Side-chain substitutions in a minibinder for a tail assembly chaperone

The only tryptophan in the target, a tail assembly chaperone, lies within a largely helical binding site, where leucines, valines and isoleucines are interspersed with glutamines and a few charged residues. A 69-residue minibinder engaged this site through two helices and the loop between them. All structures and binding effects described here were predicted by computer, and none was observed in an experiment.

Target sequence: MDLGLLTTRGINKLTKNKKNLTEEERKAQKEKQYLNKVVTRGEVATLVNGAMQSLVEGQNTLWEQQRLLYIQIQCVIELLKEKDIITDEQLEEMAKKVIKDTAGVAEELLSSVEEATKNKSE

Starting binder sequence: QNESEYEDQFKEQIKIIKRRIKELIIIIKLLKKLLKSADKDSKKLIKKILKPAENNIPQLKPNLAILQA

A model of the two together, with the target as the first chain:
């Protein structure tokens, strides 16, 4: 599978195939018009909106890649269970330990990023 | 009022990215544990999945730092 299909452009094509969901498009356009009306310093608001939209589009691409990873790990798990290499009990024990160990590591990683951003906000 | 709406959007995106990083760390650690238990053919499959998964974290961290700034 070419990564190009999982890029922002590939995800946008999938979204357009569901154009019957015009409610979301209308909501986005209505929200955009409202923001333009109430912004007194439009240049700052325009830059923030542009940056946020670019980040959201990039995040959607990464999210779709992560959803593919969820599917792939499920396939691997089923394969290992069919081969009798792991059991449901072993998998449950592995998952519990990983979740417990990850809670501390993830929180530490996220705290490090927050500390760096606070110093920059000064 | 506009600043309050932008702050809410930023906070929501930060929460989503933090959740995705945590979930990605869980996936990577689970794959590594499965790698230790897997047979030779399955190890090859797991490694193919593991490399892209590890690459996603560096792509998410800069976005989190930008949103928190």
């Amino acid at each position: 599978m070419d990564l190009g299909l999982l890029t922002t452009r590939g995800i946008n094509k999938l979204t357009k195939n569901k154009k019957n969901l015009t409610e979301e498009e209308r909501k986005a356009q209505k929200e955009k018009q409202y923001l333009n009306k109430v912004v007194t310093r439009g240049e700052v608001a325009t830059l923030v909106n542009g940056a946020m939209q670019s980040l959201v589009e990039g995040q959607n691409t990464l999210w779709e890649q992560q959803r593919l990873l969820y599917i792939q790990i499920q396939c691997v798990i089923e394969l290992l269970k069919e081969k009798d290499i792991i059991t449901d009990e072993q998998l449950e024990e592995m998952a519990k330990k990983v979740i417990k160990d990850t809670a501390g590591v993830a929180e530490e990683l996220l705290s490090s990023v927050e500390e760096a951003t606070k110093n920059k906000s000064e | 009022q506009n600043e309050s709406e932008y702050e809410d959007q930023f906070k929501e995106q930060i929460k989503i990215i933090k959740r995705r990083i945590k979930e990605l760390i869980i996936i990577i650690k689970l794959l590594k544990k499965l790698l230790k238990s897997a047979d030779k053919d399955s190890k090859k499959l797991i490694k193919k999945i593991l490399k892209p998964a590890e690459n996603n974290i560096p792509q998410l961290k800069p976005n989190l730092a930008i949103l928190q700034a």

Each mutant was made from the best design so far, called the incumbent, and compared with it. Substitutions always refer to the binder.

1. The loop residue Asp39 formed a salt bridge with target Lys83 and lay against target Ile85. With Asp39→Ala, predicted binding was far weaker, and the starting design remained the incumbent. The mutant could not be placed reliably on the target. Alanine has no charge to offer the lysine, so the loss suggested that the aspartate helped to anchor the loop, although it may also have supported the loop's shape.

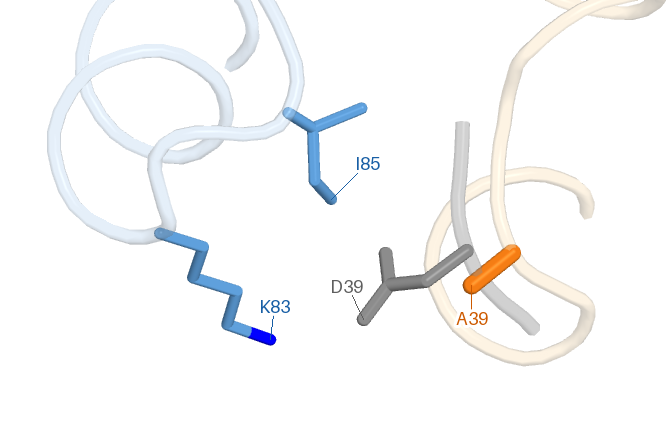
Asp39→Ala beside target Lys83 and Ile85, with the old side chain gray, the new one orange and target residues blue. These views use one predicted model apiece and draw its polar contacts as dashes; the text goes by what most predictions agree on, which may be fewer bonds.

2. Asn63→Leu/Gln68→Leu altered the end of the second helix, where Asn63 touched target Leu55 and Gln59, and Gln68 touched target Glu114 and Thr117. Predicted affinity was higher, and this mutant became the incumbent. Leu63 retained only Leu55 and Leu68 only Glu114, while binder Gln13 gained a hydrogen bond to target Gln59. Leucine is easier to bury than an amide and favors a helix more than asparagine does. Either property might have helped, but the two substitutions were never tested separately.

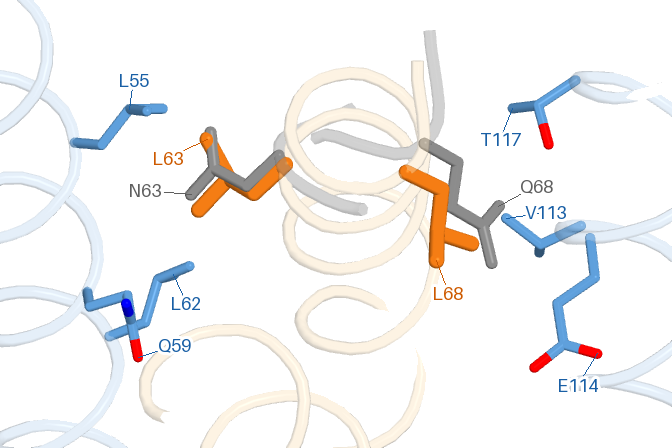
Asn63→Leu/Gln68→Leu with target Leu55, Gln59, Leu62, Val113, Glu114 and Thr117.

3. Arg20, in the first helix, rested on target Trp63 and hydrogen-bonded to the backbone of target Gln59. Arg20→His was predicted to be tolerated, with no advantage over the incumbent. The histidine met Trp63 and Gln66 of the target and made its own hydrogen bond to Gln59. Both side chains end in a flat, polar group, which probably let either lie against the tryptophan.

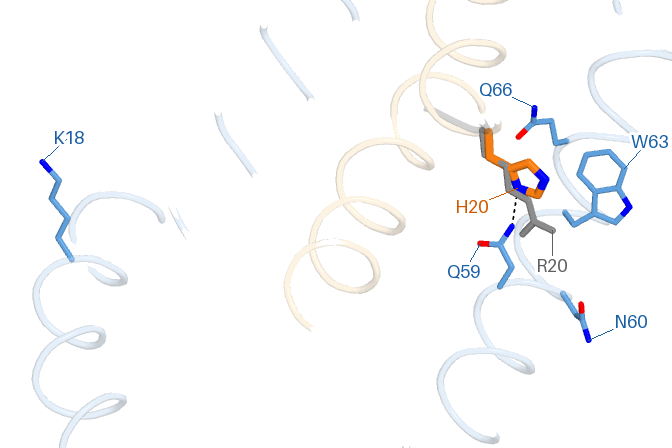
Arg20→His among target Gln59, Asn60, Trp63 and Gln66.

4. Gln13→Ser/Leu30→Met changed two positions in the first helix. Gln13 had touched target Met52 and Val56 and hydrogen-bonded to target Gln59, while Leu30 had touched target Met94. Predicted affinity hardly moved, and the incumbent stood. The short serine made no consistent contact, whereas the flexible methionine reached target Met94, Ala95 and Val98. A gain at one position may have offset a loss at the other, or neither may have mattered much.

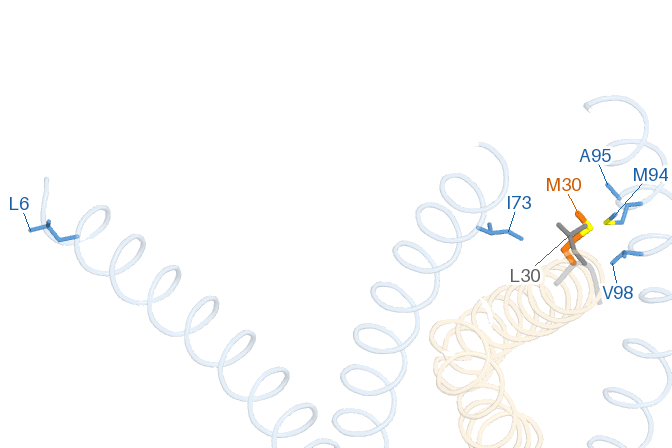
Leu30→Met with target Ile73, Met94, Ala95 and Val98.

5. In Arg20→His/Asp41→Glu, the arginine on target Trp63 and Gln59 was again replaced, along with an aspartate in the second helix that only grazed target Lys83. The predicted effect was neutral, so neither substitution was retained. His20 lay against target Trp63 and Gln66, and the longer Glu41 formed a salt bridge with Lys83. Since histidine alone had also been neutral, this bridge apparently added little, perhaps because that lysine already had a partner in binder Asp39.

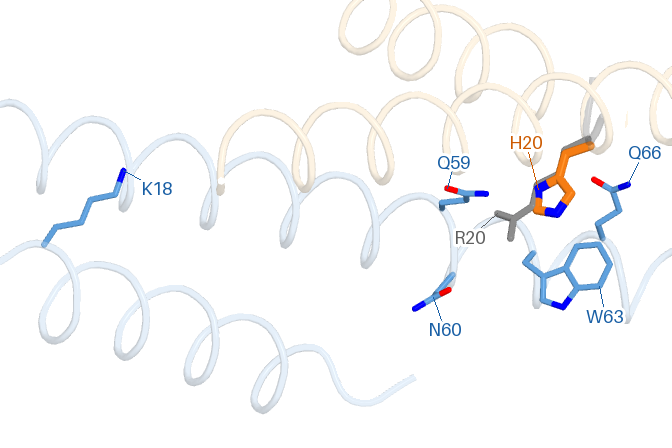
Arg20→His with target Gln59, Asn60, Trp63 and Gln66.

6. Leu67, near the binder's C-terminus, lay against target Leu55. The Leu67→Ile mutant performed about as well as the incumbent in silico and did not replace it. Isoleucine, which branches closer to the backbone, only brushed Leu55, but binder Phe10 gained contacts with target Ala51 and Leu55. The phenylalanine may have made up for the lost hydrophobic packing.

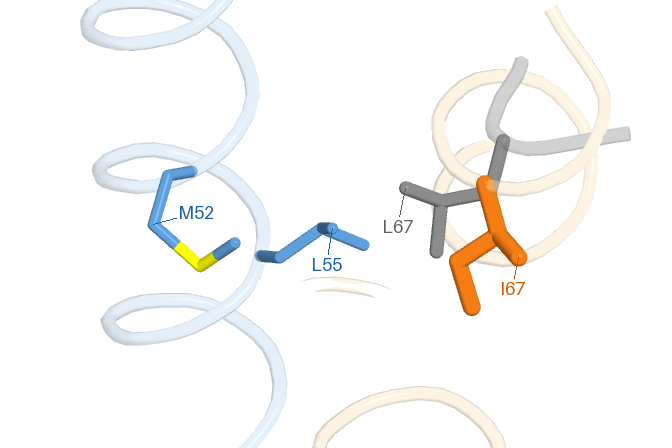
Leu67→Ile next to target Met52 and Leu55.

7. Lys61→Asn shortened a side chain in the second helix that had stretched across target Leu109 and Val113. Predicted binding was essentially unchanged, and the lysine stayed. Asn61 kept only a glancing contact with Val113, as expected of a residue lacking lysine's long hydrocarbon stem. Elsewhere, binder Leu30 and Leu34 gained contact with target Ile73, so a small adjustment of the interface may have absorbed the loss.

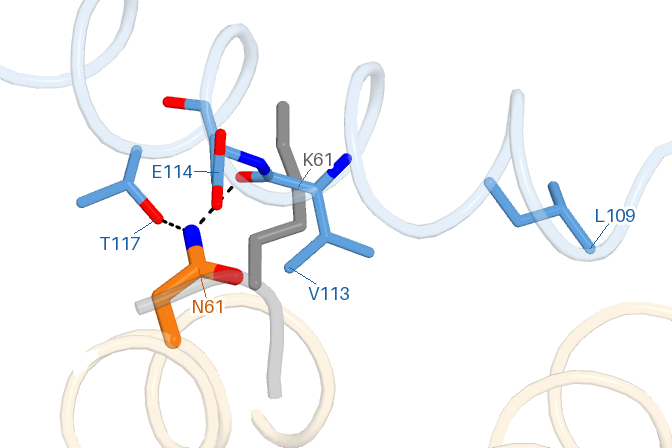
Lys61→Asn with target Leu109, Val113, Glu114 and Thr117.

8. Ile26, in the first helix, sat against target Val98, Ile99 and Thr102. Ile26→Val left predicted affinity about the same and was not carried forward. Valine, smaller by one carbon, kept Val98 and Ile99 but no longer reached Thr102. Preserving the contacts with the most hydrophobic part of this patch was apparently enough to match isoleucine.

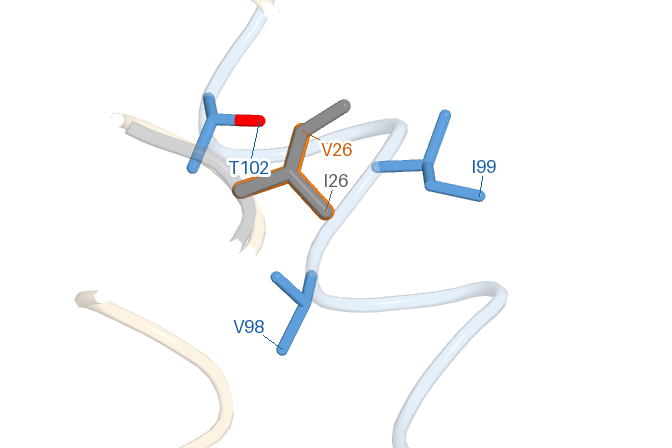
Ile26→Val facing target Val98, Ile99 and Thr102.

9. Leu67→Val placed a smaller branched residue where leucine had met target Leu55. The substitution was predicted to be tolerated, and the incumbent was kept. Val67 had no persistent contact with the target, while binder Ile17 picked up Leu55. Together with the isoleucine mutant, this suggested that close packing from position 67 was dispensable when other binder residues could cover the same target leucine.

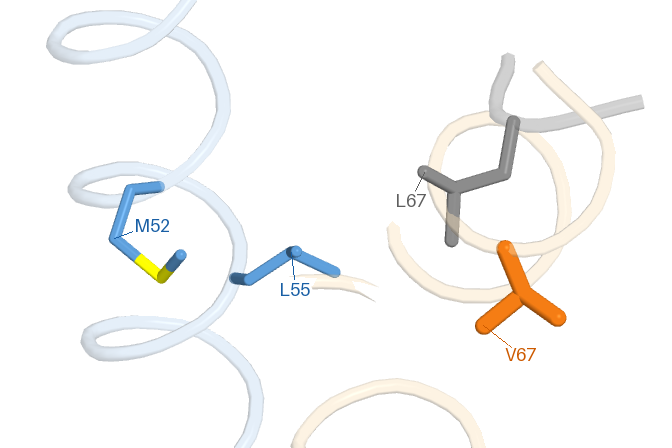
Leu67→Val near target Met52 and Leu55.

10. Ile49, in the second helix, touched target Gln72. Ile49→Leu was predicted to be advantageous and gave a new incumbent. The leucine kept Gln72 and also reached target Leu69 and Ile73, while binder Ala53 lost its contact with Leu69. Moving the branch one carbon outward probably fitted the same hydrophobic volume more closely to the target helix. The gain came even though binder Gln13 and Arg20 lost their hydrogen bonds to target Gln59.

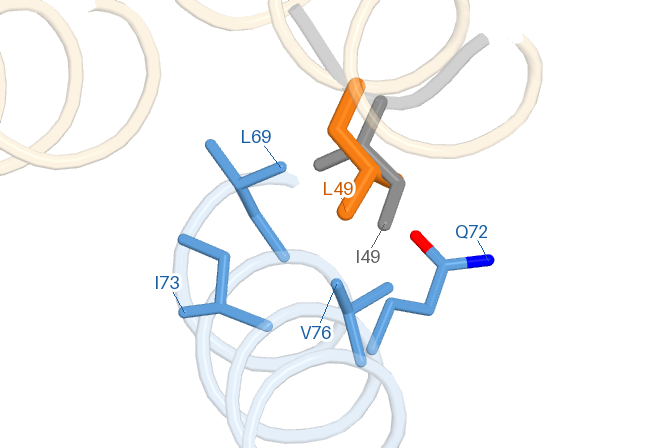
Ile49→Leu with target Leu69, Gln72, Ile73 and Val76.

11. Leu24→Ala/Leu30→Glu replaced two leucines of the first helix, which touched target Gln66 and Met94, respectively. The mutant badly underperformed the incumbent in silico and was discarded. No dependable bound arrangement emerged. Alanine could have left a cavity, and glutamate would have brought a charge to a nonpolar patch where methionine had been accepted. Either could have been responsible, since they were introduced together.

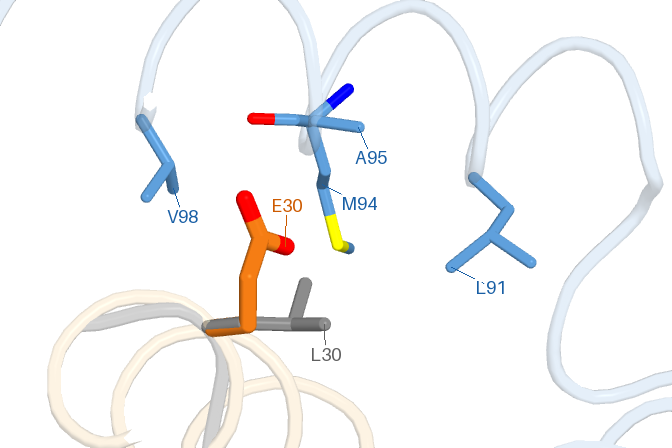
Leu30→Glu laid onto the earlier design's pose, with target Leu91, Met94, Ala95 and Val98.

12. Lys61→Asn was made again, now in the design carrying Leu49, where the lysine still spanned target Leu109 and Val113. This time predicted affinity was far lower, and the incumbent remained. Asn61 merely skimmed Leu109. Binder Lys18 switched its salt bridge from target Glu114 to Glu107, and binder Gln13 traded target Leu55 and Val56 for Met52. These shifts suggested a less favorable seating of the binder, though they did not explain the contrast with mutant 7. Tolerance in one background had not carried over to the next.

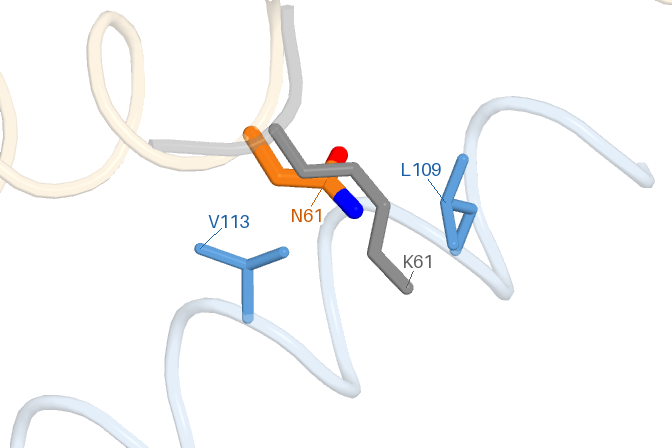
Lys61→Asn beside target Leu109 and Val113.

13. The binder's own Gln59, in the second helix, lay against target Leu62. For Gln59→Asp the predicted effect was strongly negative, and the glutamine was retained. Aspartate made no lasting contact with the target, and the first helix was affected too, with binder Glu23 losing its hydrogen bond to target Tyr70 and binder Ile21 leaving target Leu109. Short, charged and less suited to a helix, aspartate was probably a poor replacement beside a leucine.

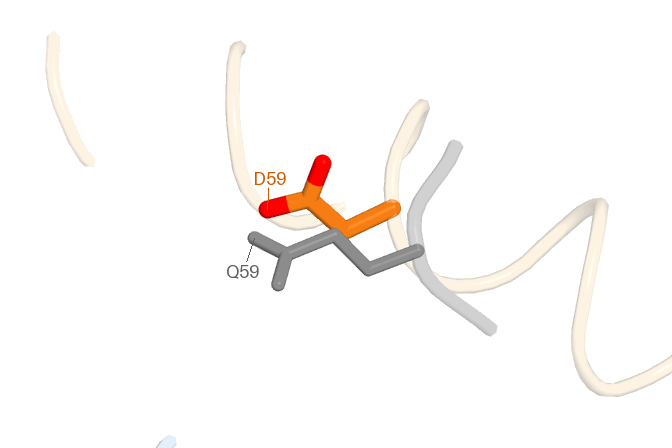
Gln59→Asp with the old binder laid onto the new pose and no target residue near enough to be drawn.

14. Tyr6→Arg/Leu34→Ala acted at opposite ends of the first helix, where Tyr6 touched target Val48 and Leu34 touched target Leu80 and Met94. The pair was predicted to be severely damaging and was dropped. The position of the mutant on the target was too uncertain to assign contacts. Both substitutions removed hydrophobic packing surface and might have loosened the ends of the helix, but their individual shares were unknown.

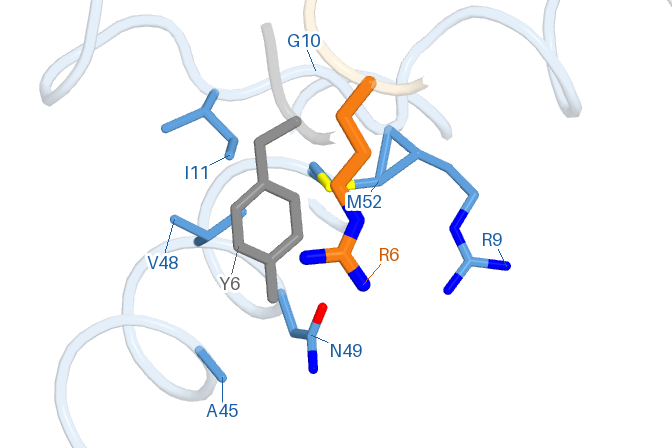
Tyr6→Arg with target Ala45, Val48, Asn49 and Met52.

15. Leu34→Ile/Lys61→Leu changed the leucine on target Leu80 and Met94 and the lysine on target Leu109 and Val113. Predicted binding was weaker, so the incumbent stood. Ile34 made only faint contacts with target Ile77, Leu80, Leu91 and Met94, and Leu61 held Leu109 but lost Val113. Both new residues were hydrophobic, so a shortfall in shape or reach was a plausible cause, though the loss could not be assigned to either alone.

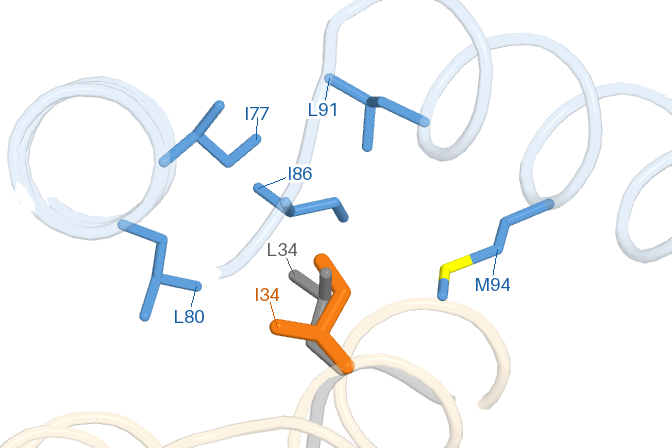
Leu34→Ile among target Ile77, Leu80, Ile86, Leu91 and Met94.

16. Ile26→Met replaced an isoleucine that, in the current incumbent, touched target Val98 and Thr102. The mutant outperformed the incumbent in silico and took its place. Methionine kept both contacts and added target Ile99, while binder Lys29 gained contact with target Asp101. Isoleucine and valine had also reached Ile99 in an earlier background, so that contact alone was an incomplete explanation. The longer, unbranched side chain may have fitted the patch more closely and sat more easily in the helix.

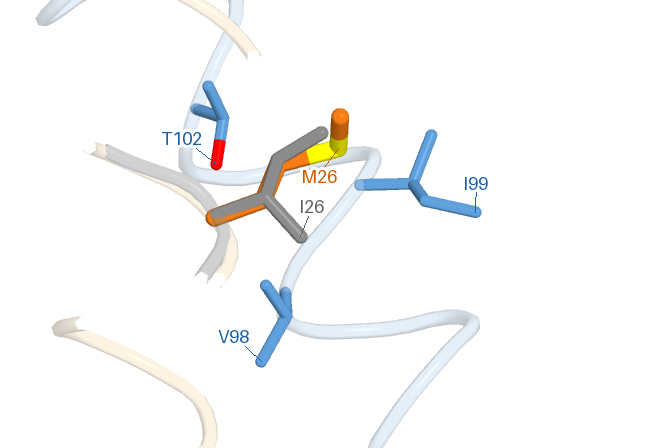
Ile26→Met against target Val98, Ile99 and Thr102.

The best design overall was mutant 16, which carried Ile26→Met/Ile49→Leu/Asn63→Leu/Gln68→Leu. Its predicted binding was far stronger than that of the starting design, and its interface was modelled with confidence.

Final binder sequence: QNESEYEDQFKEQIKIIKRRIKELIMIIKLLKKLLKSADKDSKKLIKKLLKPAENNIPQLKPLLAILLA

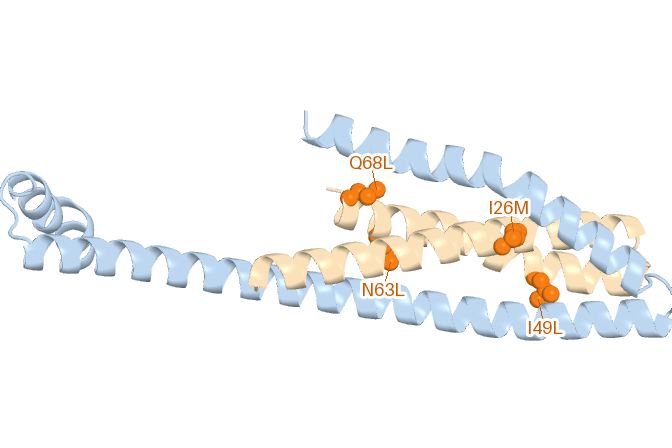
The final complex, with the target pale blue, the binder pale orange and the side chains that differ from the start shown as orange spheres.

For this target, the predictions favored well-fitted hydrophobic side chains along both binder helices. The preferred residues were methionine at position 26, against target Val98, Ile99 and Thr102, and leucine at 49, against target Leu69, Gln72 and Ile73. Leucines at 63 and 68 were favored as a pair, ending up beside target Leu55 and Thr117, respectively. Three polar binder residues were worth keeping: Asp39 opposite target Lys83, Gln59 against target Leu62, and, once Leu49 was present, the long Lys61 across target Leu109 and Val113. Evidence from double mutants also supported keeping Tyr6, Leu24, Leu34 and a nonpolar residue at 30.

There was more latitude at binder position 20, where arginine or histidine could lie on target Trp63, and at 67, which accepted smaller aliphatic residues. An extra salt bridge to target Lys83 brought no evident predicted gain. The predictions argued against removing the loop's aspartate, putting short polar or charged residues on the target's hydrophobic patches, and cutting packing leucines back to alanine.